The surface of Sharpea thioredoxin covered by this antibody Fv was largely nonpolar. It ran from an exposed tryptophan, across a loop carrying a methionine, to a stretch of strand with tyrosine and isoleucine side chains, and it had basic residues at its rim.

Target sequence: MNKEEFKKSLADQGYVLVDFYASWCGPCKTMDNVLDEVISQFDDLSLIKIDVDKERRLAMAYGVMSLPAIILFHHGNALYQFIGLTSREEIVKKIEELKNGK

Starting Fv: VH: EVQLVESGGGLVKPGGSLRLSCAASGFTFSDINMHWVRQTPEKRLEWVATINGGINTKFFPDSVKGRFTISRDNAKNSLYLQMNSLRAEDTAVYYCARNYLDEDWWQGFAMDVWGQGTTVTVSS VL: DIVMTQTPLSLSVTPGQPASISCKSSQRLSYENGPSFINWYLQKPGQSPQLLIYYGSNRFSGVPDRFSGSGSGTDFTLKISRVEAEDVGVYYCMQILQVPRTFGGGTKVEIK

In silico complex, binder last:
């Protein structure tokens, strides 16, 4: 799937967290629980997981250079990228800032 | 042919500022991750900055964080490095570089095209 | 920060002979069954660096097959099976696992 196809697939959706991961990435597994908690705090936020080994061009097109990487989308437009292990509190705070001020 | 051409280097006193430019040609510039790397007089290479092509997220080492800013103008196919509060340790040749993409392997970072470099000298 | 220790500092090689350059990282650059997060660059005299090997062992387009990268864990090697005059310059390894990205100190290769 290329970047334009992916963007279109998200166009009818509100806020989406896209989790770029790999099966060999230990820290990515730690983030699974964090992201589940984040999703539970917002009625208007969904989660999509992308395996970078299966979607290499997509990961590269969005500039994924380290794992884990989580990108926040709104109606198919990427707003922000979280790099590395990130706490629930940091993710929630950033999402609230972006929904309110940008 | 793919080219990157840096400009804006020069002699500046400590505490001063410079803005480096990198003009890109021969490829679709938008959405490509771009980097700045510097080479010290001792010939050490140091990564200085990266800007994500898709969402403009920016990355810096602690040595320049808060002093340097990376930006791009996709309409002009140009990459910029704003350097503030310059120090003698910032004296180097500054290269811009394009991120390489390989369809066969996941790879977030490799620099396949480099410019010729522009020299920054910070001296009283 | 991941420190990249590169040896030797310099290397003088008779044309046609092999050369081997070592890079050791202060932390693992690969997870099991994953790629090695290390690139190799060559800077020829008077030129900008050029990519040789990416992600441990992948040869960049146009790089001769006499160049090869190998290694795992914290120990990585660039080999030149038969050194030619055009191979003169400074070779750098670079870890690409985490920020900040860091280079080795370089290995100067010259012809006897």

All structures and binding effects described here were predicted by computation, and none was measured in a laboratory. Binder residues are marked HC (heavy chain) or LC (light chain), and unmarked residues belong to the target. Numbering is sequential along each chain and follows no antibody scheme. At each step, a variant was ranked against the parent sequence, the best design up to that point.

Step 1 combined I to L at HC position 55 with L to R at HC position 101, and the variant ranked worse. In the parent, HC I55 of CDR-H2 lay against target A78, Y80 and Q81, while HC L101 of CDR-H3 rested on M60. The variant could not be placed reliably on the target. Either the altered branching or a charge beside the methionine could have spoiled the fit.

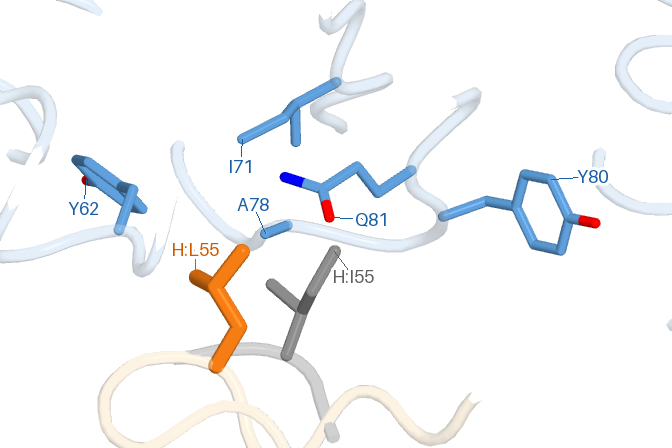
I to L at HC position 55, with the old side chain in gray, the new one in orange, and target Y62, I71, A78, Y80 and Q81 in blue. The close-ups each come from a single predicted structure, whose polar contacts are dashed; the description keeps to bonds found in a majority of the models.

Step 2 paired L to R at HC position 101 with W to P at HC position 106. It came out behind in the prediction. HC W106 had spread across target W24, V52, R56 and the loop from V64 to L67, and no dependable arrangement emerged for the variant. Proline would cover much less surface and constrain CDR-H3, although the arginine, shared with step 1, was also a suspect.

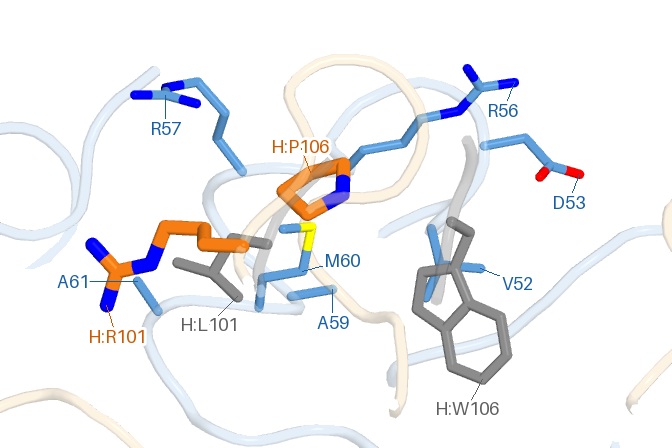
W to P at HC position 106 and L to R at HC position 101, near target V52, R56, R57 and M60.

In step 3, I to D at HC position 55 and G to Y at HC position 108 made the modelled interaction far weaker. HC G108 had only grazed target V64 and M65, and the new contacts were uncertain. Aspartate may have put a charge on the nonpolar strand patch, or tyrosine may have found no room where glycine approached the loop.

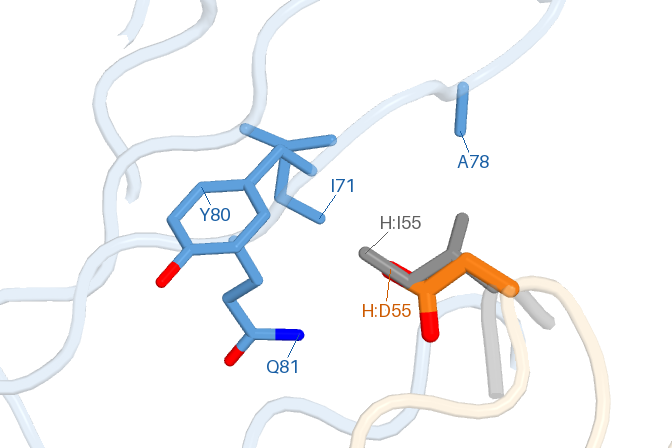
I to D at HC position 55, beside target I71, A78, Y80 and Q81.

Step 4 changed Y to S at LC position 31, and the result was expected to be a weaker binder. This CDR-L1 tyrosine had made only glancing contact with target W24 and P27, and the serine variant had no well-defined placement. The ring may have supported its own loop or sheltered the interface edge more than its contacts suggested.

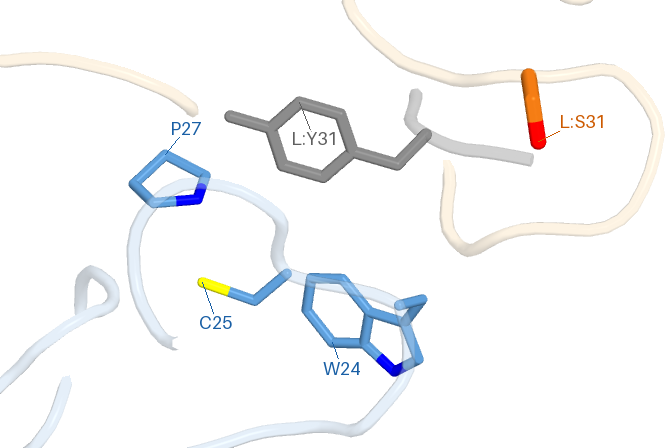
Y to S at LC position 31, with target W24, C25 and P27.

Step 5, N to L at HC position 52, came out ahead in the prediction. The CDR-H2 asparagine had hydrogen-bonded to the backbone of target Y62 and G63, whereas leucine leaned on Q81. Elsewhere, HC T57 gained a hydrogen bond to the Q81 backbone, HC N99 met M65, and HC W105 met R56. HC T50 left M65, and the hydrogen bonds from HC D104 to R56 and from LC R101 to S66 disappeared. Leucine seemed to let CDR-H2 settle along the strand, outweighing the lost polar contacts. This variant became the parent sequence.

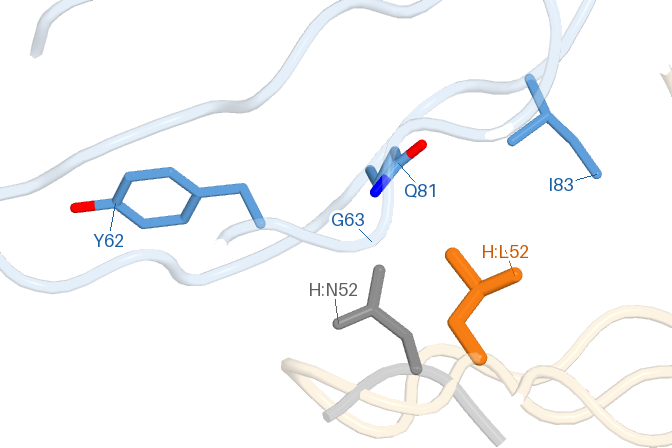
N to L at HC position 52, among target Y62, G63, Q81 and I83.

With W to S at HC position 105, step 6 ranked far worse. The tryptophan had covered target V52, R56 and M60, and the model gave no trustworthy complex without it. This lone mutation suggested that the broad indole face mattered, since serine is too small and polar to cover a valine, a methionine and the aliphatic stem of an arginine.

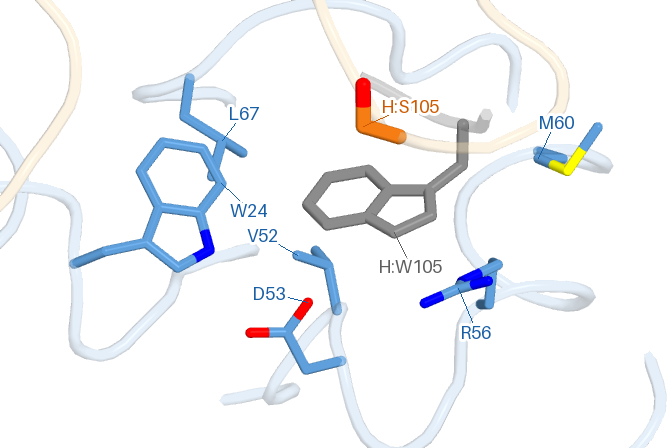
W to S at HC position 105, facing target W24, V52, R56 and M60.

Step 7 introduced W to E at HC position 105 and L to M at LC position 97, and it came out far behind in the prediction. LC L97 in CDR-L3 had nestled against target P27 and L85, with a hydrogen bond between its backbone and that of L85. The variant's contacts were unresolved. Given step 6, losing the tryptophan could have been enough, so the methionine could not be judged.

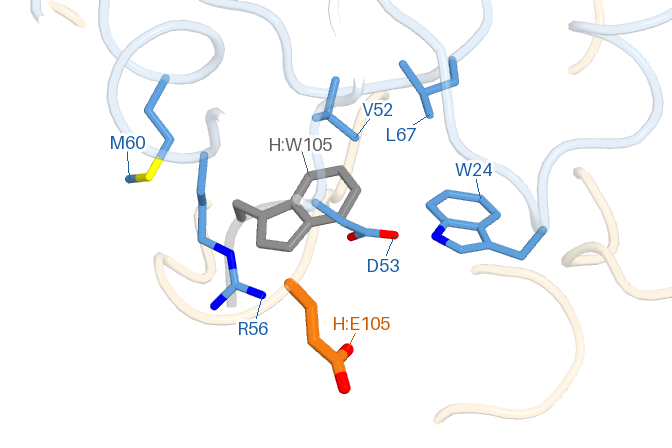
W to E at HC position 105, shown with target V52, D53, R56 and M60.

Step 8 made two mutations in CDR-L3, V to D at LC position 99 and R to Y at LC position 101. The modelled interaction got much weaker. LC V99 had sat against target I83, while LC R101 had brushed S66, I83 and G84. No reliable structure resulted. Burying a carboxylate beside isoleucine was a plausible cost, but it could not be separated from the tyrosine's effect.

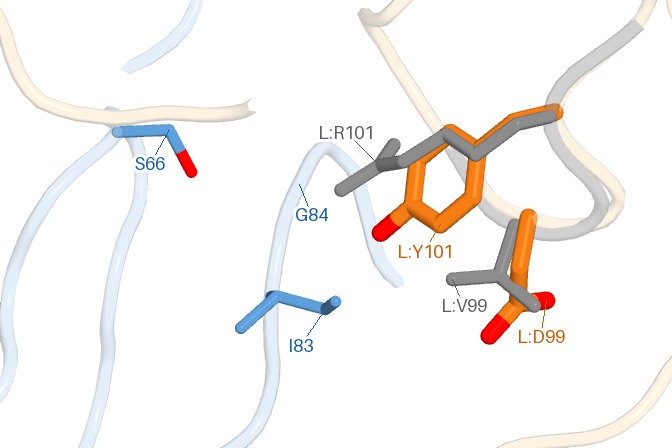
V to D at LC position 99 and R to Y at LC position 101, near target S66, I83 and G84.

Step 9, F to V at HC position 59 together with G to R at LC position 34, ranked worse. HC F59 had pressed on target I83, but the shorter valine only skimmed Y80 and I83. LC R34 lay against W24, which the glycine had hardly reached. Any benefit there apparently failed to offset the thinner packing on the strand, or the arginine carried a cost of its own.

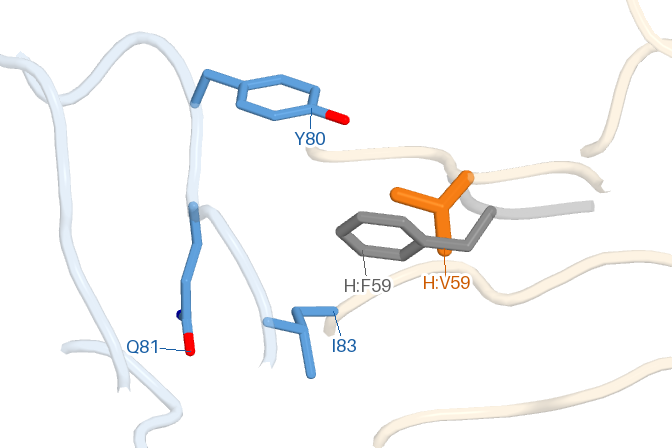
F to V at HC position 59, opposite target Y80, Q81 and I83.

The step 10 variant carried I to R at HC position 32 and G to V at LC position 34, and it was expected to be a far weaker binder. Both original residues were peripheral, with HC I32 just reaching target M65 and LC G34 just reaching W24. These contacts did not explain the drop, and the variant's placement was uncertain. The mutations may have disturbed the shapes of the binder's loops.

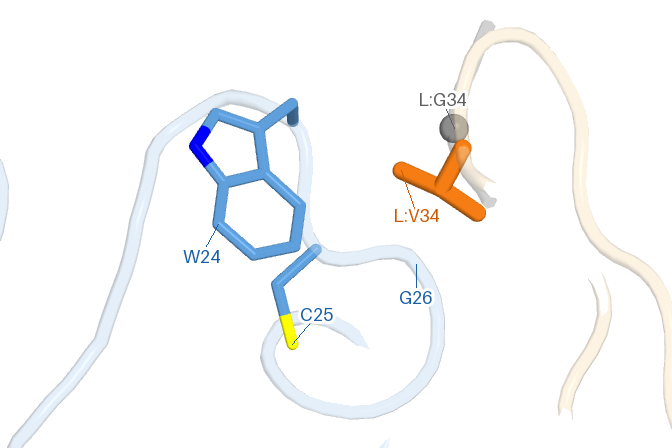
G to V at LC position 34, next to target W24, C25 and G26.

Step 11 joined G to V at HC position 54 with F to H at HC position 109, and the modelled interaction got far stronger. HC G54 had made no lasting contact, whereas valine lay on target Y62 and G63. HC F109 had touched I83, but histidine held no steady contact. HC I55 also reached I71, and HC N33 left M65. Filling space beside Y62 with a compact nonpolar group was a likely explanation, though neither mutation was tested alone. Both were carried into the parent sequence.

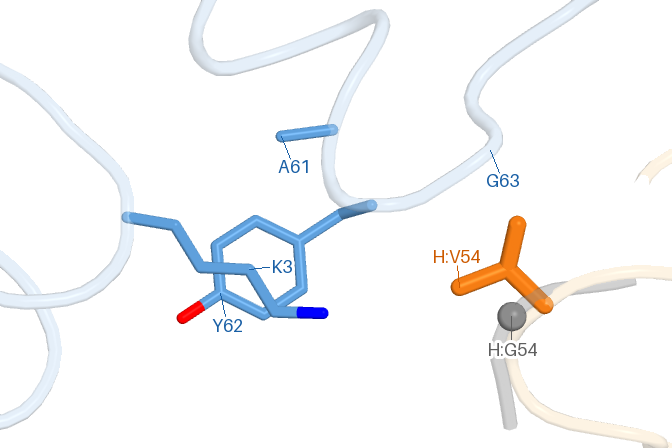
G to V at HC position 54, with target K3, A61, Y62 and G63.

In step 12, L to E at LC position 97 and V to L at LC position 99 came out behind in the prediction. LC E97 kept the contacts with target P27 and L85, including the backbone hydrogen bond, and LC L99 still met I83. With the partners unchanged, the cost may have come from partly burying a charge or from a poorer fit of the longer leucine.

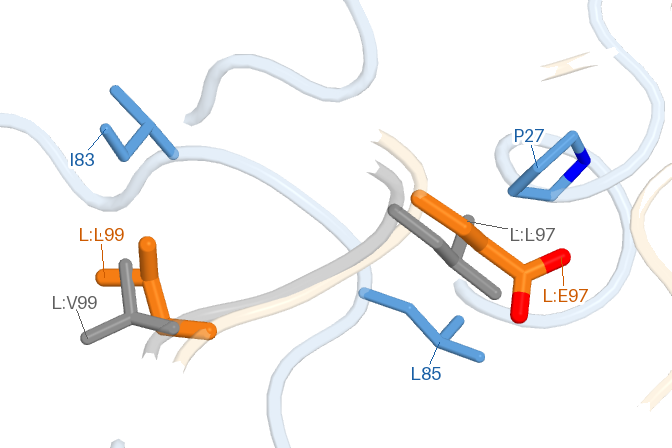
L to E at LC position 97 and V to L at LC position 99, alongside target P27, I83 and L85.

Step 13 tested L to Y at HC position 52 with P to L at LC position 35, which ranked far worse. HC L52 had rested on target Q81 and LC P35 on W24, and the variant found no convincing position. Tyrosine may have been too bulky beside the strand, and replacing the rigid proline may have loosened CDR-L1.

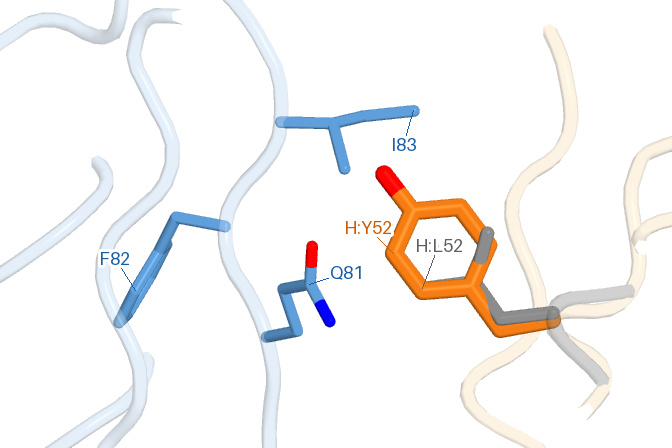
L to Y at HC position 52, beside target Q81, F82 and I83.

Step 14, W to L at HC position 106, ranked about the same, and the parent sequence was kept. In this parent the tryptophan lay against target W24 only. Leucine reached W24, M65 and L67, and HC N33 returned to M65. A smaller hydrophobic side chain therefore appeared sufficient here.

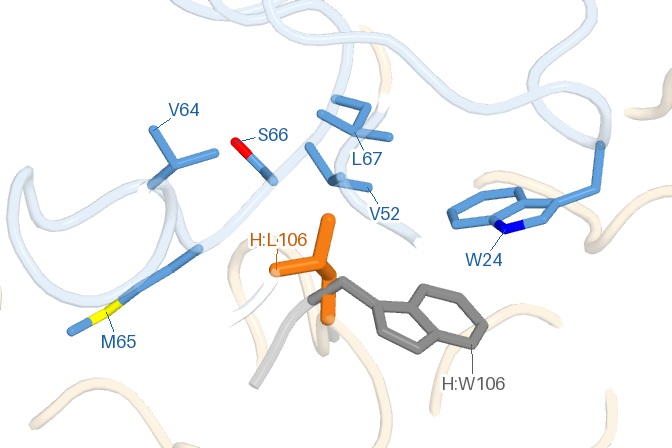
W to L at HC position 106, among target W24, V52, V64, M65 and L67.

After T to Y at HC position 57 and F to M at HC position 59, the step 15 design was expected to be a much weaker binder. HC T57 had touched target Y80 and hydrogen-bonded to the Q81 backbone. Tyrosine kept the Y80 contact but hydrogen-bonded to Y80 instead, while methionine reached M65 as well as I83. The Fv shifted, bringing HC T50 onto M65, LC Y31 onto W24 and HC D104 into a backbone hydrogen bond with R56. Meanwhile HC V54 lost G63, HC I55 lost Y80 and HC W105 lost M60. The new contacts seemed a poor exchange for the earlier seating.

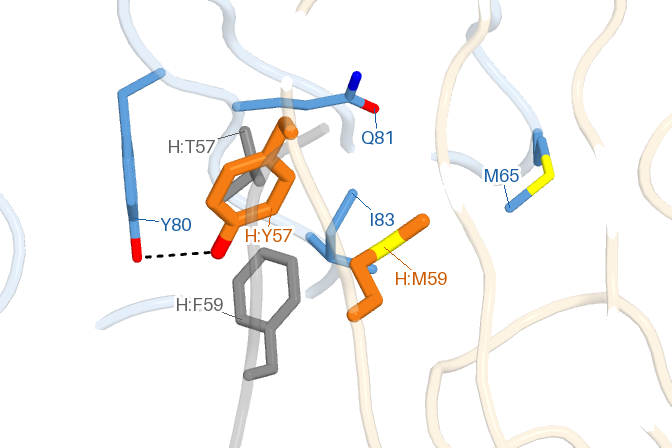
T to Y at HC position 57 and F to M at HC position 59, with target M65, Y80, Q81 and I83.

Step 16 changed Y to F at LC position 55, and the modelled interaction got weaker. The CDR-L2 tyrosine had lightly touched target S66 and L67, while phenylalanine made no persistent contact. The binder moved, so that HC D31 formed a salt bridge with K3, HC N33 hydrogen-bonded to the G63 backbone, and HC T50 met M65. However, HC V54 came off G63, and HC W105 came off R56 and M60. The hydroxyl may have helped to hold the Fv's orientation.

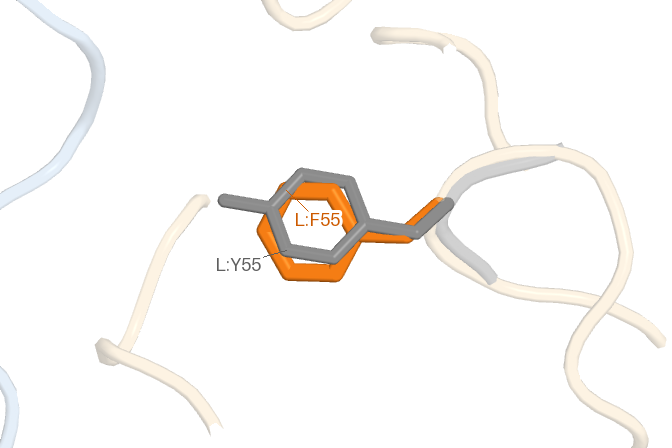
Y to F at LC position 55, with no target residue near enough to be drawn.

Step 17 combined D to V at HC position 31 with Q to I at LC position 98, and it ranked better. HC V31 grazed target M65 as the aspartate had, and LC I98 lay on L85 as the glutamine had. HC N33 regained its contact with M65. Isoleucine plausibly suited the neighbouring leucine better than an amide did, but removing the HC charge could also have helped. Both mutations entered the parent sequence.

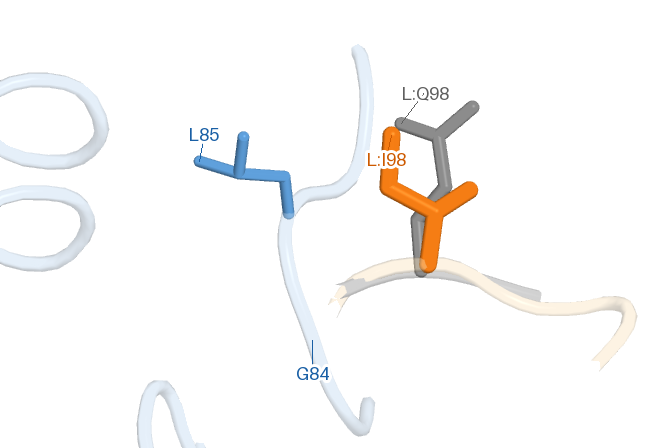
Q to I at LC position 98, near target G84 and L85.

Step 18, W to V at HC position 105 with L to W at LC position 97, came out far behind in the prediction. In the parent, HC W105 covered target M60 and V64, and LC L97 retained its contacts with P27 and L85. The variant could not be positioned with confidence. Valine probably left too much surface uncovered, and tryptophan may have crowded CDR-L3.

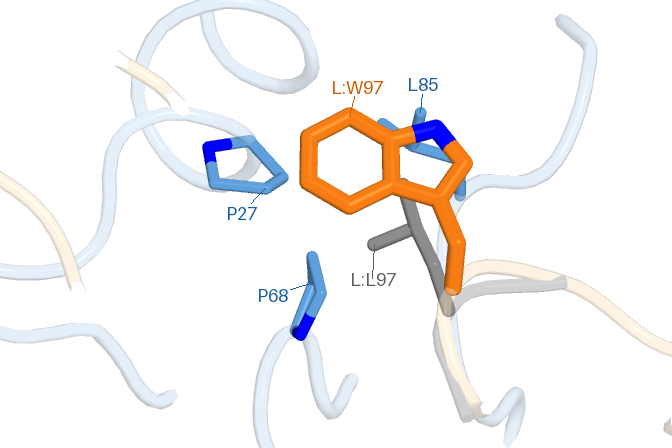
L to W at LC position 97, with target P27, P68 and L85.

The best design overall came from step 17 and was expected to be a far stronger binder than the start. It carried N to L at HC position 52, G to V at HC position 54, F to H at HC position 109, D to V at HC position 31 and Q to I at LC position 98. Its interface was modelled with confidence.

Final Fv: VH: EVQLVESGGGLVKPGGSLRLSCAASGFTFSVINMHWVRQTPEKRLEWVATILGVINTKFFPDSVKGRFTISRDNAKNSLYLQMNSLRAEDTAVYYCARNYLDEDWWQGHAMDVWGQGTTVTVSS VL: DIVMTQTPLSLSVTPGQPASISCKSSQRLSYENGPSFINWYLQKPGQSPQLLIYYGSNRFSGVPDRFSGSGSGTDFTLKISRVEAEDVGVYYCMQILIVPRTFGGGTKVEIK

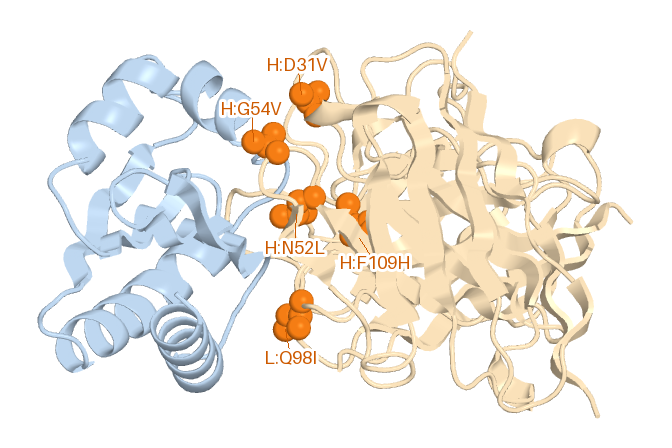
The whole final complex, with the target in pale blue, the binder in pale orange, and side chains that differ from the start as orange spheres.

Against this target, the predictions favored closely fitted nonpolar side chains, supported by hydrogen bonds to the target backbone. Along the strands and beside Y62, they favored aliphatic residues at HC positions 52, 54 and 55, with HC T57 bonding to the Q81 backbone and HC F59 covering I83. In CDR-H3, they favored tryptophan at HC position 105 over M60 and V64, while HC position 106 accepted either tryptophan or leucine. Target M65 was a hub, surrounded by HC N33, HC N99, HC L101 and HC W106 and bonded backbone to backbone with HC Q107 and HC G108. On the LC side, aliphatic residues at positions 97 to 99 suited P27, L85 and I83, and the rings of LC Y31, LC P35 and LC F37 covered the region from W24 to P27.

The clearest things to avoid in the predictions, each shown by a single mutation, were serine in place of HC W105 or LC Y31 and loss of the hydroxyl of LC Y55. Paired mutations argued less directly against charges on the nonpolar patches and against bulky aromatic rings at HC positions 52, 57 and 108.